The target is a PIN domain-containing protein from Asticcacaulis, possibly a single domain of it, with the sequence: MTAVLDSSAVLALLWREKGCDIVETYLRDAMISTINLAEVYTKCTERSVDPGVVASVLAKQSVTIVDFSAPQALLAGKLRQQTKALGLSLGDRACLAVAMMERATVVTADKPWANVGLNLKIVVIR

The starting binder is a nanobody of 126 residues: QVQLVESGGGLVQAGDSLRLSCAASGRTYTLIQMAWFRQAPGKEREFVAAISLLGGNTYYADSVRGRFTISKDNAKNTVNLRMNSLKSEDTAIYYCAAAEYVRLSRIGRPEEYDYWGQGTQVTVSS

Predicted starting complex, target first:
């Protein structure tokens, strides 16, 4: 079972937020887009946490880092129409685009994703 | 390359309080999890308490819940264990342990921790 983690899932993992135990069950075959990784690094910077902690945790848990490609960018743009009402950001759509192309389960802490109406399995961890 | 040094052990009477400290040095920025374990003569090393360094979550063995408090001091890069209402059964060598990441379900397992101190003796006489 292949999973794609959005930034909120990774932050829940790092900060032991509610639902982090659920994220842990998806780590065996997990990936994260470089777009969402940038959001995680941004949050670390805002909280004065060395971003090296992210690299260490992802490596120890064998999470694959996926470069954001031009085909994924096109799909993320096309997703705007279906996601606008839910307020999903470009980063959210990048995660969804990767999940659609990889036929992967999405793992997120953001409740609106449950209503996105795409042909994807979406796990909301809290 | 992380070094852990425990301090604060000693001989006390039942009902007394004692405070253990663990100072971490070296490449500590990658550490997310710290814990205390203890080992009584003839017994295996057992979990006492843990603290997650980013979110501050604490975890306790049932035998110490309500009597022991784990805390961190970020300014001094130390983790403390306040032990109240000590019993003779608390007599043991207390070890500080640290890891870059430990899954929540395995937080009490000694094999999950990468770095260990040399231990400090706590002896509780009746």
């Amino acid at each position: 079972m292949t999973a794609v983690l959005d930034s909120s899932a990774v932050l829940a993992l790092l900060w032991r937020e509610k639902g982090c135990d659920i994220v842990e069950t998806y780590l065996r075959d997990a990936m994260i887009s470089t777009i969402n990784l940038a959001e995680v690094y941004t949050k670390c910077t805002e909280r004065s946490v060395d971003p090296g902690v992210v690299a260490s945790v992802l490596a120890k848990q064998s999470v694959t880092i996926v470069d954001f490609s031009a085909p994924q960018a096109l799909l993320a743009g096309k997703l705007r129409q279906q996601t606008k009402a839910l307020g999903l950001s470009l980063g959210d759509r990048a995660c969804l685009a990767v999940a659609m192309m990889e036929r992967a389960t999405v793992v997120t802490a953001d409740k609106p994703w449950a209503n996105v109406g795409l042909n994807l399995k979406i796990v909301v961890i809290r | 390359q992380v070094q852990l040094v425990e301090s604060g052990g000693g001989l006390v009477q039942a009902g007394d309080s004692l405070r253990l400290s663990c100072a971490a040095s070296g490449r500590t920025y990658t550490l997310i999890q710290m814990a205390w374990f203890r080992q009584a003569p003839g017994k295996e090393r057992e979990f006492v308490a843990a603290i997650s360094l980013l979110g501050g979550n604490t975890y306790y063995a049932d035998s110490v819940r309500g009597r022991f408090t784990i805390s961190k001091d970020n300014a001094k890069n130390t983790v403390n264990l306040r032990m109240n209402s000590l019993k003779s059964e608390d007599t043991a060598i207390y070890y500080c342990a640290a890891a870059e990441y430990v899954r929540l379900s395995r937080i009490g397992r000694p094999e999950e921790y990468d770095y260990w101190g040399q231990g400090t003796q706590v002896t509780v006489s009746s």

The site comprises target helix residues L13, L14, W15, C20, E24, L27, G52, V53, S56, V57 and Q61 and loop residues R16, V49 and D50. Numbering runs sequentially along each chain and follows no antibody scheme. Every structure here is computed, and every statement about binding comes from a prediction of the interface, with nothing measured. Each candidate is made from, and compared with, the best design so far, called the template.

The first candidate combines I to Y at position 32, L to A at position 54 and E to D at position 100, and is expected to be a much weaker binder. In the template, I32 rests on target V57, L54 lies against target L14, W15 and V49, and E100 hydrogen-bonds to target S56. The candidate cannot be placed with confidence, so neither new contacts nor the responsible change can be identified.

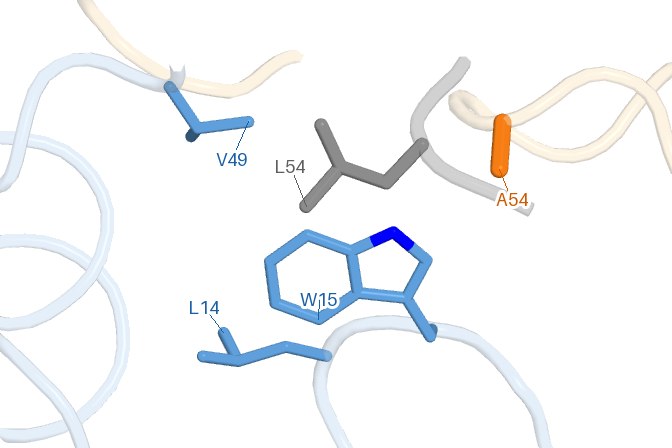
L to A at position 54, overlaid on the template's pose near target L14, W15 and V49, with the old side chain gray, the new one orange and target residues blue. Throughout, dashed lines are the polar contacts of just the one model drawn; the description keeps to bonds found in a majority of the models.

Changing Y to L at position 101, in CDR3, is predicted to weaken binding greatly. The tyrosine covers target L13, V57 and Q61 and hydrogen-bonds to E24 and, through its backbone, to K60. Leucine yields no reliable pose, which suggests that hydrophobicity alone cannot replace the tyrosine.

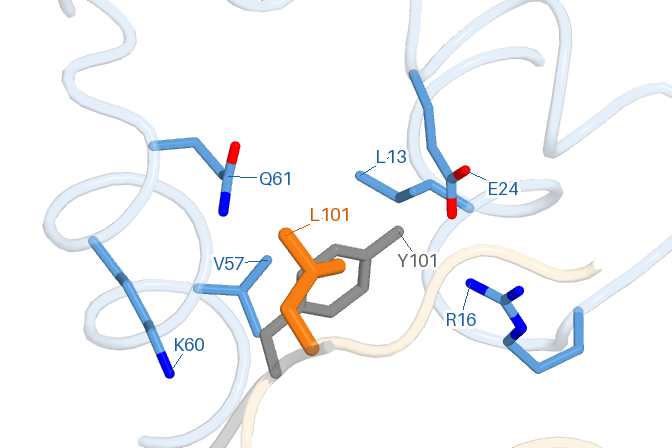
Y to L at position 101, with target L13, R16, E24, V57, K60 and Q61.

With R to F at position 103, the nanobody is expected to be a stronger binder. The arginine lies against target E24 and hydrogen-bonds to Q61. Phenylalanine gives up that bond but packs against both residues and reaches L27, while binder Y101 leaves Q61. Covering nonpolar surface appears to be worth more here than the polar contact, and this candidate becomes the template.

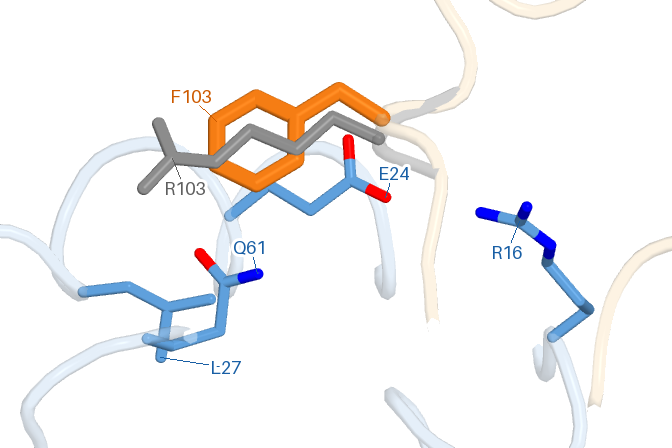
R to F at position 103, with target R16, E24, L27 and Q61.

L to I at position 54, in CDR2, is predicted to weaken binding. Isoleucine keeps the contacts with target L14, W15 and V49 and adds V53, but the backbone hydrogen bond to W15 disappears. That loss may outweigh the extra packing, which includes binder I32 on V53 and N57 on R16. The template keeps leucine.

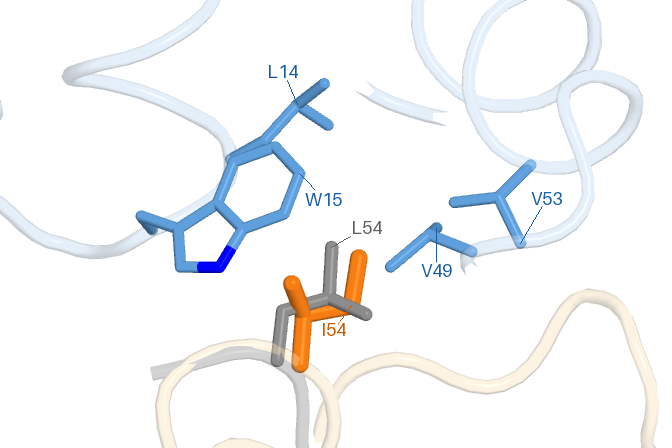
L to I at position 54, with target L14, W15, V49 and V53.

Replacing Y with S at position 29, in CDR1, leaves predicted binding about the same. The tyrosine rests on target D50 and G52, whereas serine touches D50 and hydrogen-bonds to it. Binder T30 and I32 also gain contact with G52 and V53, respectively. These gains plausibly offset the missing ring, and the change is not carried forward.

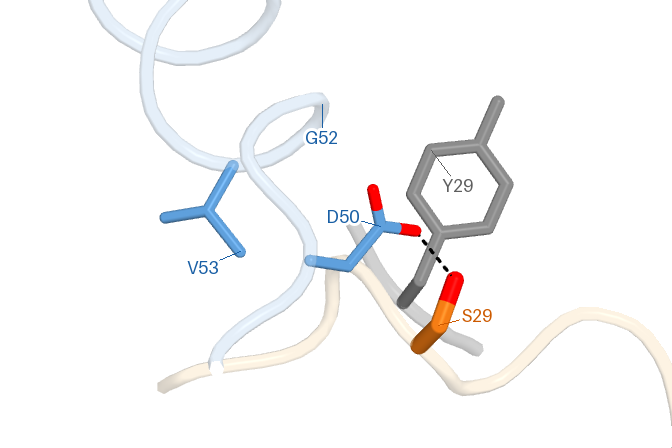
Y to S at position 29, with target D50, G52 and V53.

A candidate with I to R at position 32, S to K at position 52 and V to I at position 102 is expected to be a far weaker binder. In the template, I32 grazes target L14, V53 and V57, while S52 and the V102 backbone hydrogen-bond to target R16. No dependable pose emerges. Positive charges beside a nonpolar patch and an arginine could be unfavorable, although the changes cannot be separated.

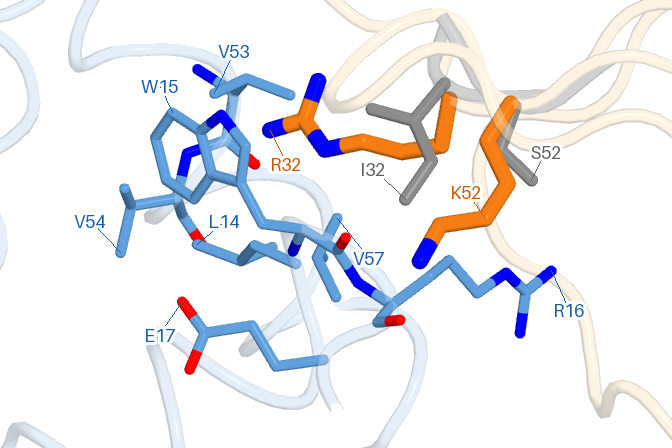
I to R at position 32 and S to K at position 52, overlaid on the template's pose, with target L14, W15, R16, E17, V53, V54 and V57.

Together, T to R at position 30, Q to D at position 33 and N to P at position 57 are predicted to strengthen binding. Where threonine touches target S56, arginine extends across D50, G52 and V53 and hydrogen-bonds to the G52 backbone. Aspartate turns the glutamine's hydrogen bond with target R16 into a salt bridge, and proline packs against R16, which asparagine only brushes.

The surrounding contacts also shift. Binder S52 loses its bond to R16, and I32 settles on V53. Y101 exchanges its bonds to R16 and E24 for one to the L13 backbone and gains contact with L14. Better charge pairing is a plausible explanation, but this comparison credits no single change. All three enter the template.

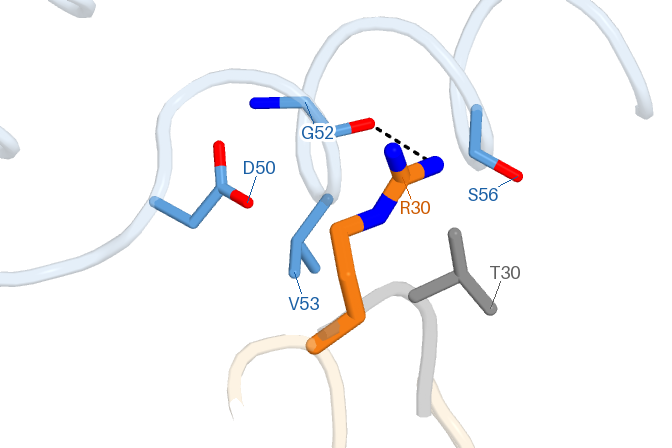
T to R at position 30, with target D50, G52, V53 and S56.

Y to F at position 101 is predicted to make no appreciable difference to binding. Phenylalanine preserves the packing on target L13, L14 and V57 and loses only the hydrogen bond to the L13 backbone. The ring therefore seems to matter more than its hydroxyl. Tyrosine stays in the template.

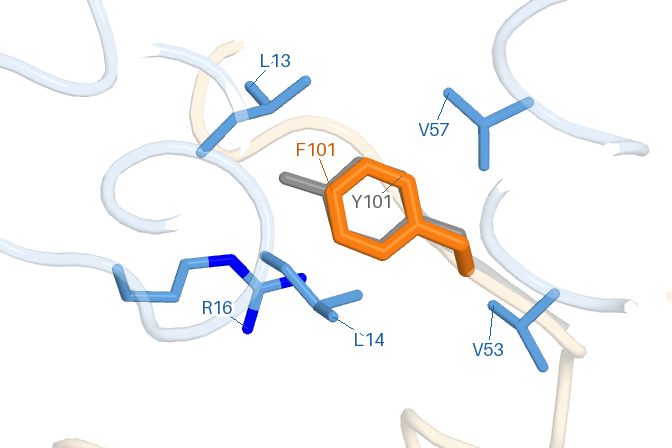
Y to F at position 101, with target L13, L14, R16, V53 and V57.

Changing S to A at position 105, in CDR3, gives what is expected to be a much weaker binder. Serine hydrogen-bonds to target E24, which alanine hardly reaches. Although the binder's L104 backbone picks up a bond to E24, Y29 loses target D50 and R30 loses both D50 and G52. The small hydroxyl may thus help hold the whole nanobody in register, and serine is retained.

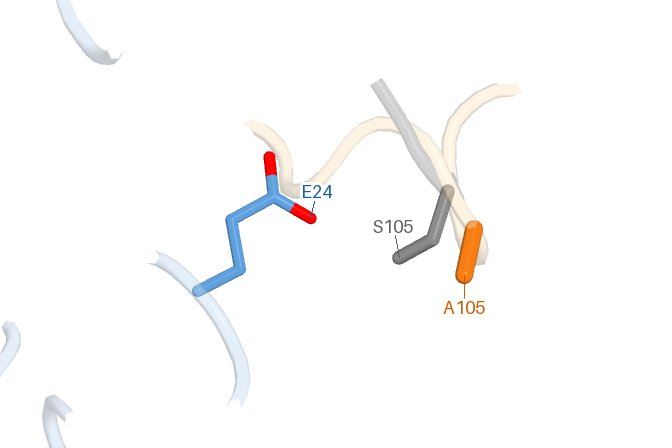
S to A at position 105, with target E24.

A large weakening of binding is predicted for F to N at position 103. In this template the ring spans target L13, E24, L27, V57 and Q61, and the smaller, polar asparagine retains only E24. Binder Y101 shifts from L14 and the L13 backbone back to bonds with R16 and E24, and R30 leaves D50 and bonds to S56. The new polar contacts apparently cannot make up for the lost hydrophobic packing.

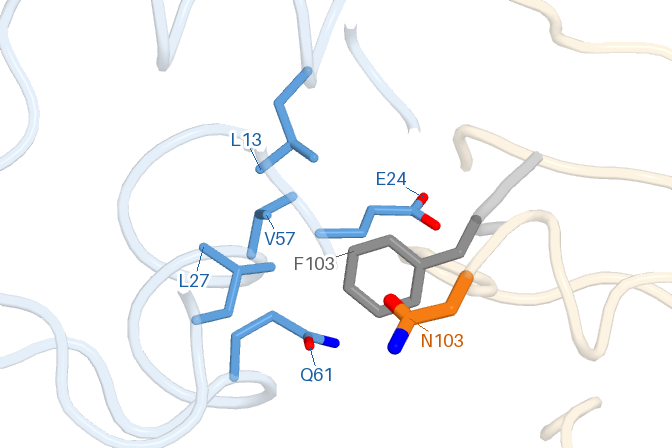
F to N at position 103, with target L13, E24, L27, V57 and Q61.

L to I at position 54, now made alongside R30, D33 and P57, is predicted to strengthen binding. Both side chains contact target L14, W15 and V49, but here it is isoleucine that allows the backbone hydrogen bond to W15, and binder Y59 gains contact with R16. In both comparisons at this position, the preferred residue is the one with the W15 bond, suggesting that backbone placement decides between the two isomers. Isoleucine joins the template.

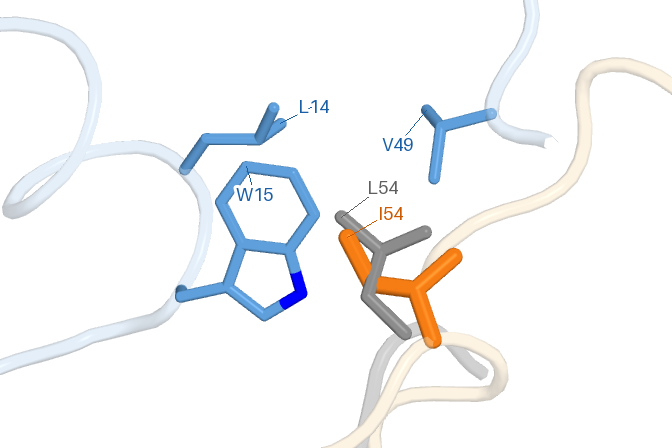
L to I at position 54, with target L14, W15 and V49.

Reverting R to T at position 30 is expected to produce a far weaker binder. The arginine now forms a salt bridge with target D50 as well as lying over G52 and V53, whereas threonine only skims V53. Binder Y29 also loses D50, Y101 loses L14 and F103 loses V57. This isolated reversion shows that R30 matters to the modelled interface, probably by anchoring CDR1.

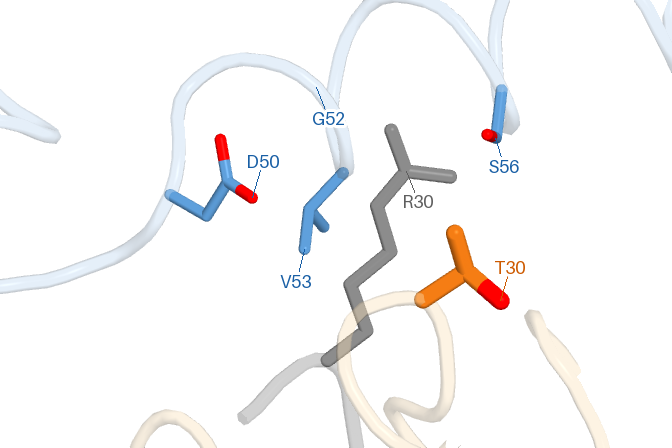
R to T at position 30, with target D50, G52, V53 and S56.

The combination of G to Y at position 56, F to R at position 103 and I to W at position 107 is predicted to weaken binding sharply. G56 and I107 sit at the fringe, near target W15 and R16, and neither larger replacement finds a stable contact. Arginine at 103 touches E24 and bonds to Q61 but abandons L13, L27 and V57, and binder R30 loses its salt bridge. The missing phenylalanine is a likely contributor, given the earlier single changes there.

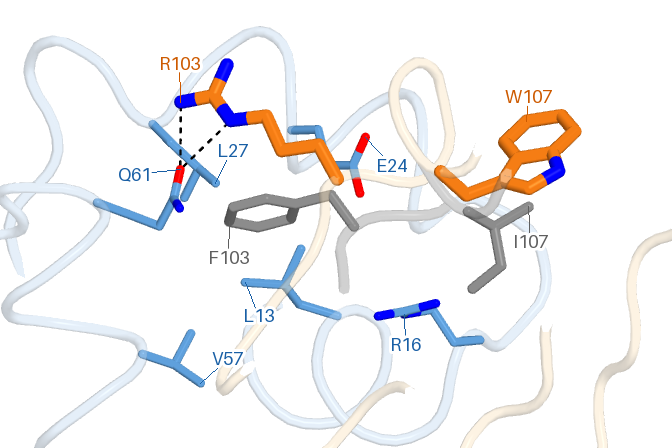
F to R at position 103 and I to W at position 107, with target L13, R16, E24, L27, V57 and Q61.

With G to L at position 55, G to S at position 56 and L to Y at position 104, the candidate is expected to be a much weaker binder. All three original residues make only marginal contact. L55 now packs against target W15 and Y104 against C20, with a backbone bond to E24, while binder S56 holds no lasting contact. However, I54 loses L14 and its bond to W15, and P57 leaves R16. The glycines may permit a CDR2 turn that other residues distort, though their role is not isolated.

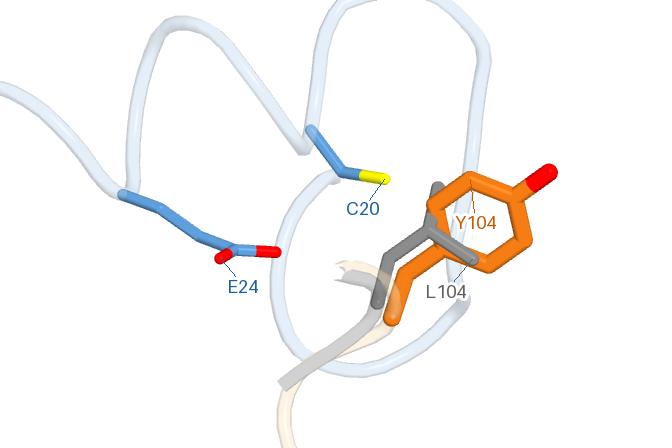
L to Y at position 104, with target C20 and E24.

Y to M at position 101 is predicted to weaken binding. Methionine still contacts target L13, L14 and V57 and lacks the bond to the L13 backbone. Since phenylalanine loses that same bond at no evident cost, the contacts alone do not explain the difference. A rigid, flat ring may simply fit better than a flexible chain.

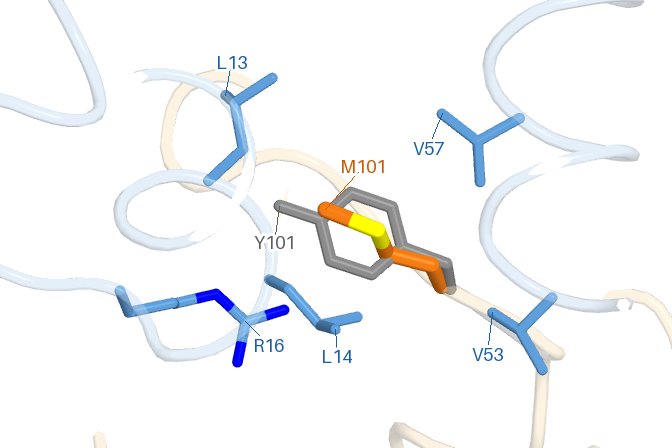
Y to M at position 101, with target L13, L14, R16, V53 and V57.

A much weaker binder is expected from R to L at position 30. Leucine packs against target V53 and S56 but cannot form the salt bridge to D50. Binder Y29, Y101 and F103 lose D50, L14 and L13, respectively, and a new salt bridge from binder D114 to target K60 does not compensate. As with threonine, the result points to a need for arginine's charge and reach.

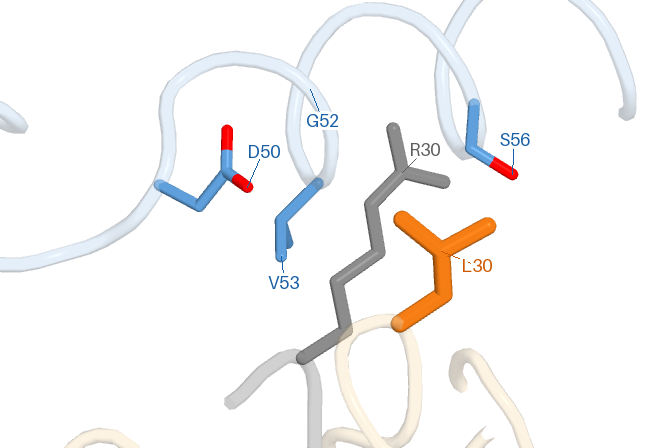
R to L at position 30, with target D50, G52, V53 and S56.

Changing D to Q at position 33, I to L at position 54 and Y to W at position 101 is predicted to weaken binding greatly. The salt bridge with target R16 reverts to a hydrogen bond, and leucine loses both the packing and the backbone bond at W15. Tryptophan still covers L13, L14 and V57 but forms no bond to the L13 backbone. With these losses arriving together, the effect of tryptophan itself remains unknown.

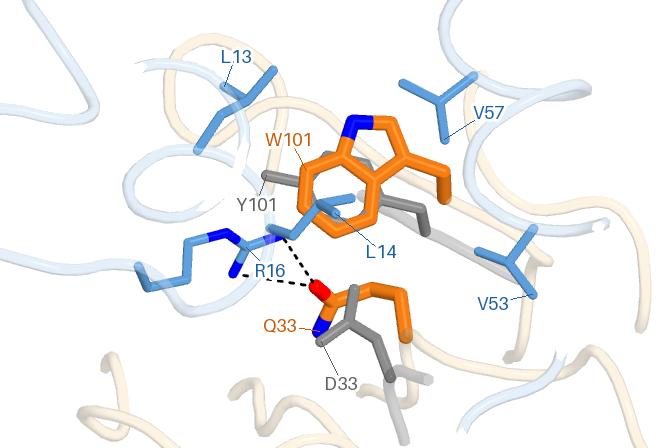
Y to W at position 101 and D to Q at position 33, with target L13, L14, R16, V53 and V57.

The best design overall carries R30, D33, I54, P57 and F103 in place of the starting residues. It has a confidently modelled interface and is expected to be a much stronger binder than the starting nanobody. Its sequence is: QVQLVESGGGLVQAGDSLRLSCAASGRTYRLIDMAWFRQAPGKEREFVAAISLIGGPTYYADSVRGRFTISKDNAKNTVNLRMNSLKSEDTAIYYCAAAEYVFLSRIGRPEEYDYWGQGTQVTVSS

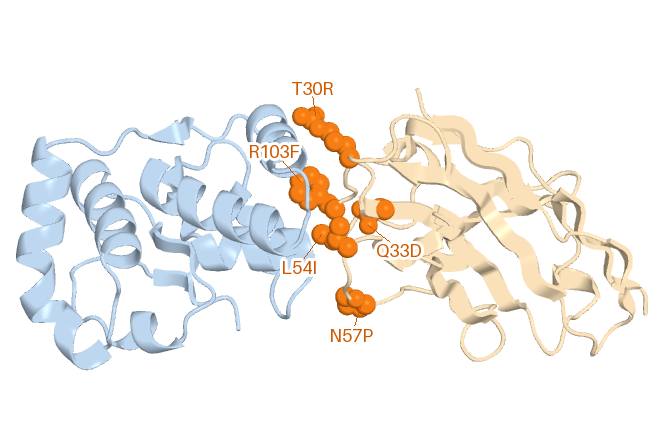
The final complex, with the target pale blue, the binder pale orange and side chains that differ from the start as orange spheres.

Against this target, the predictions favor two aromatic residues in CDR3: tyrosine or phenylalanine at position 101 over target L13, L14 and V57, and phenylalanine at 103 extending to E24, L27 and Q61. Around them they favor arginine at 30 for target D50 and serine at 105 for E24. Position 54 suits a branched hydrophobic residue that preserves the backbone bond to W15, which in the final setting is isoleucine. Aspartate at 33 and proline at 57 engage target R16, although neither is tested alone.

The predictions disfavor leucine or methionine at 101, arginine or asparagine at 103, threonine or leucine at 30, and removal of the hydroxyl at 105. With less certainty, because the evidence comes from combined changes, they also argue against positive charges at 32 and 52 and against replacing the glycines at 55 and 56.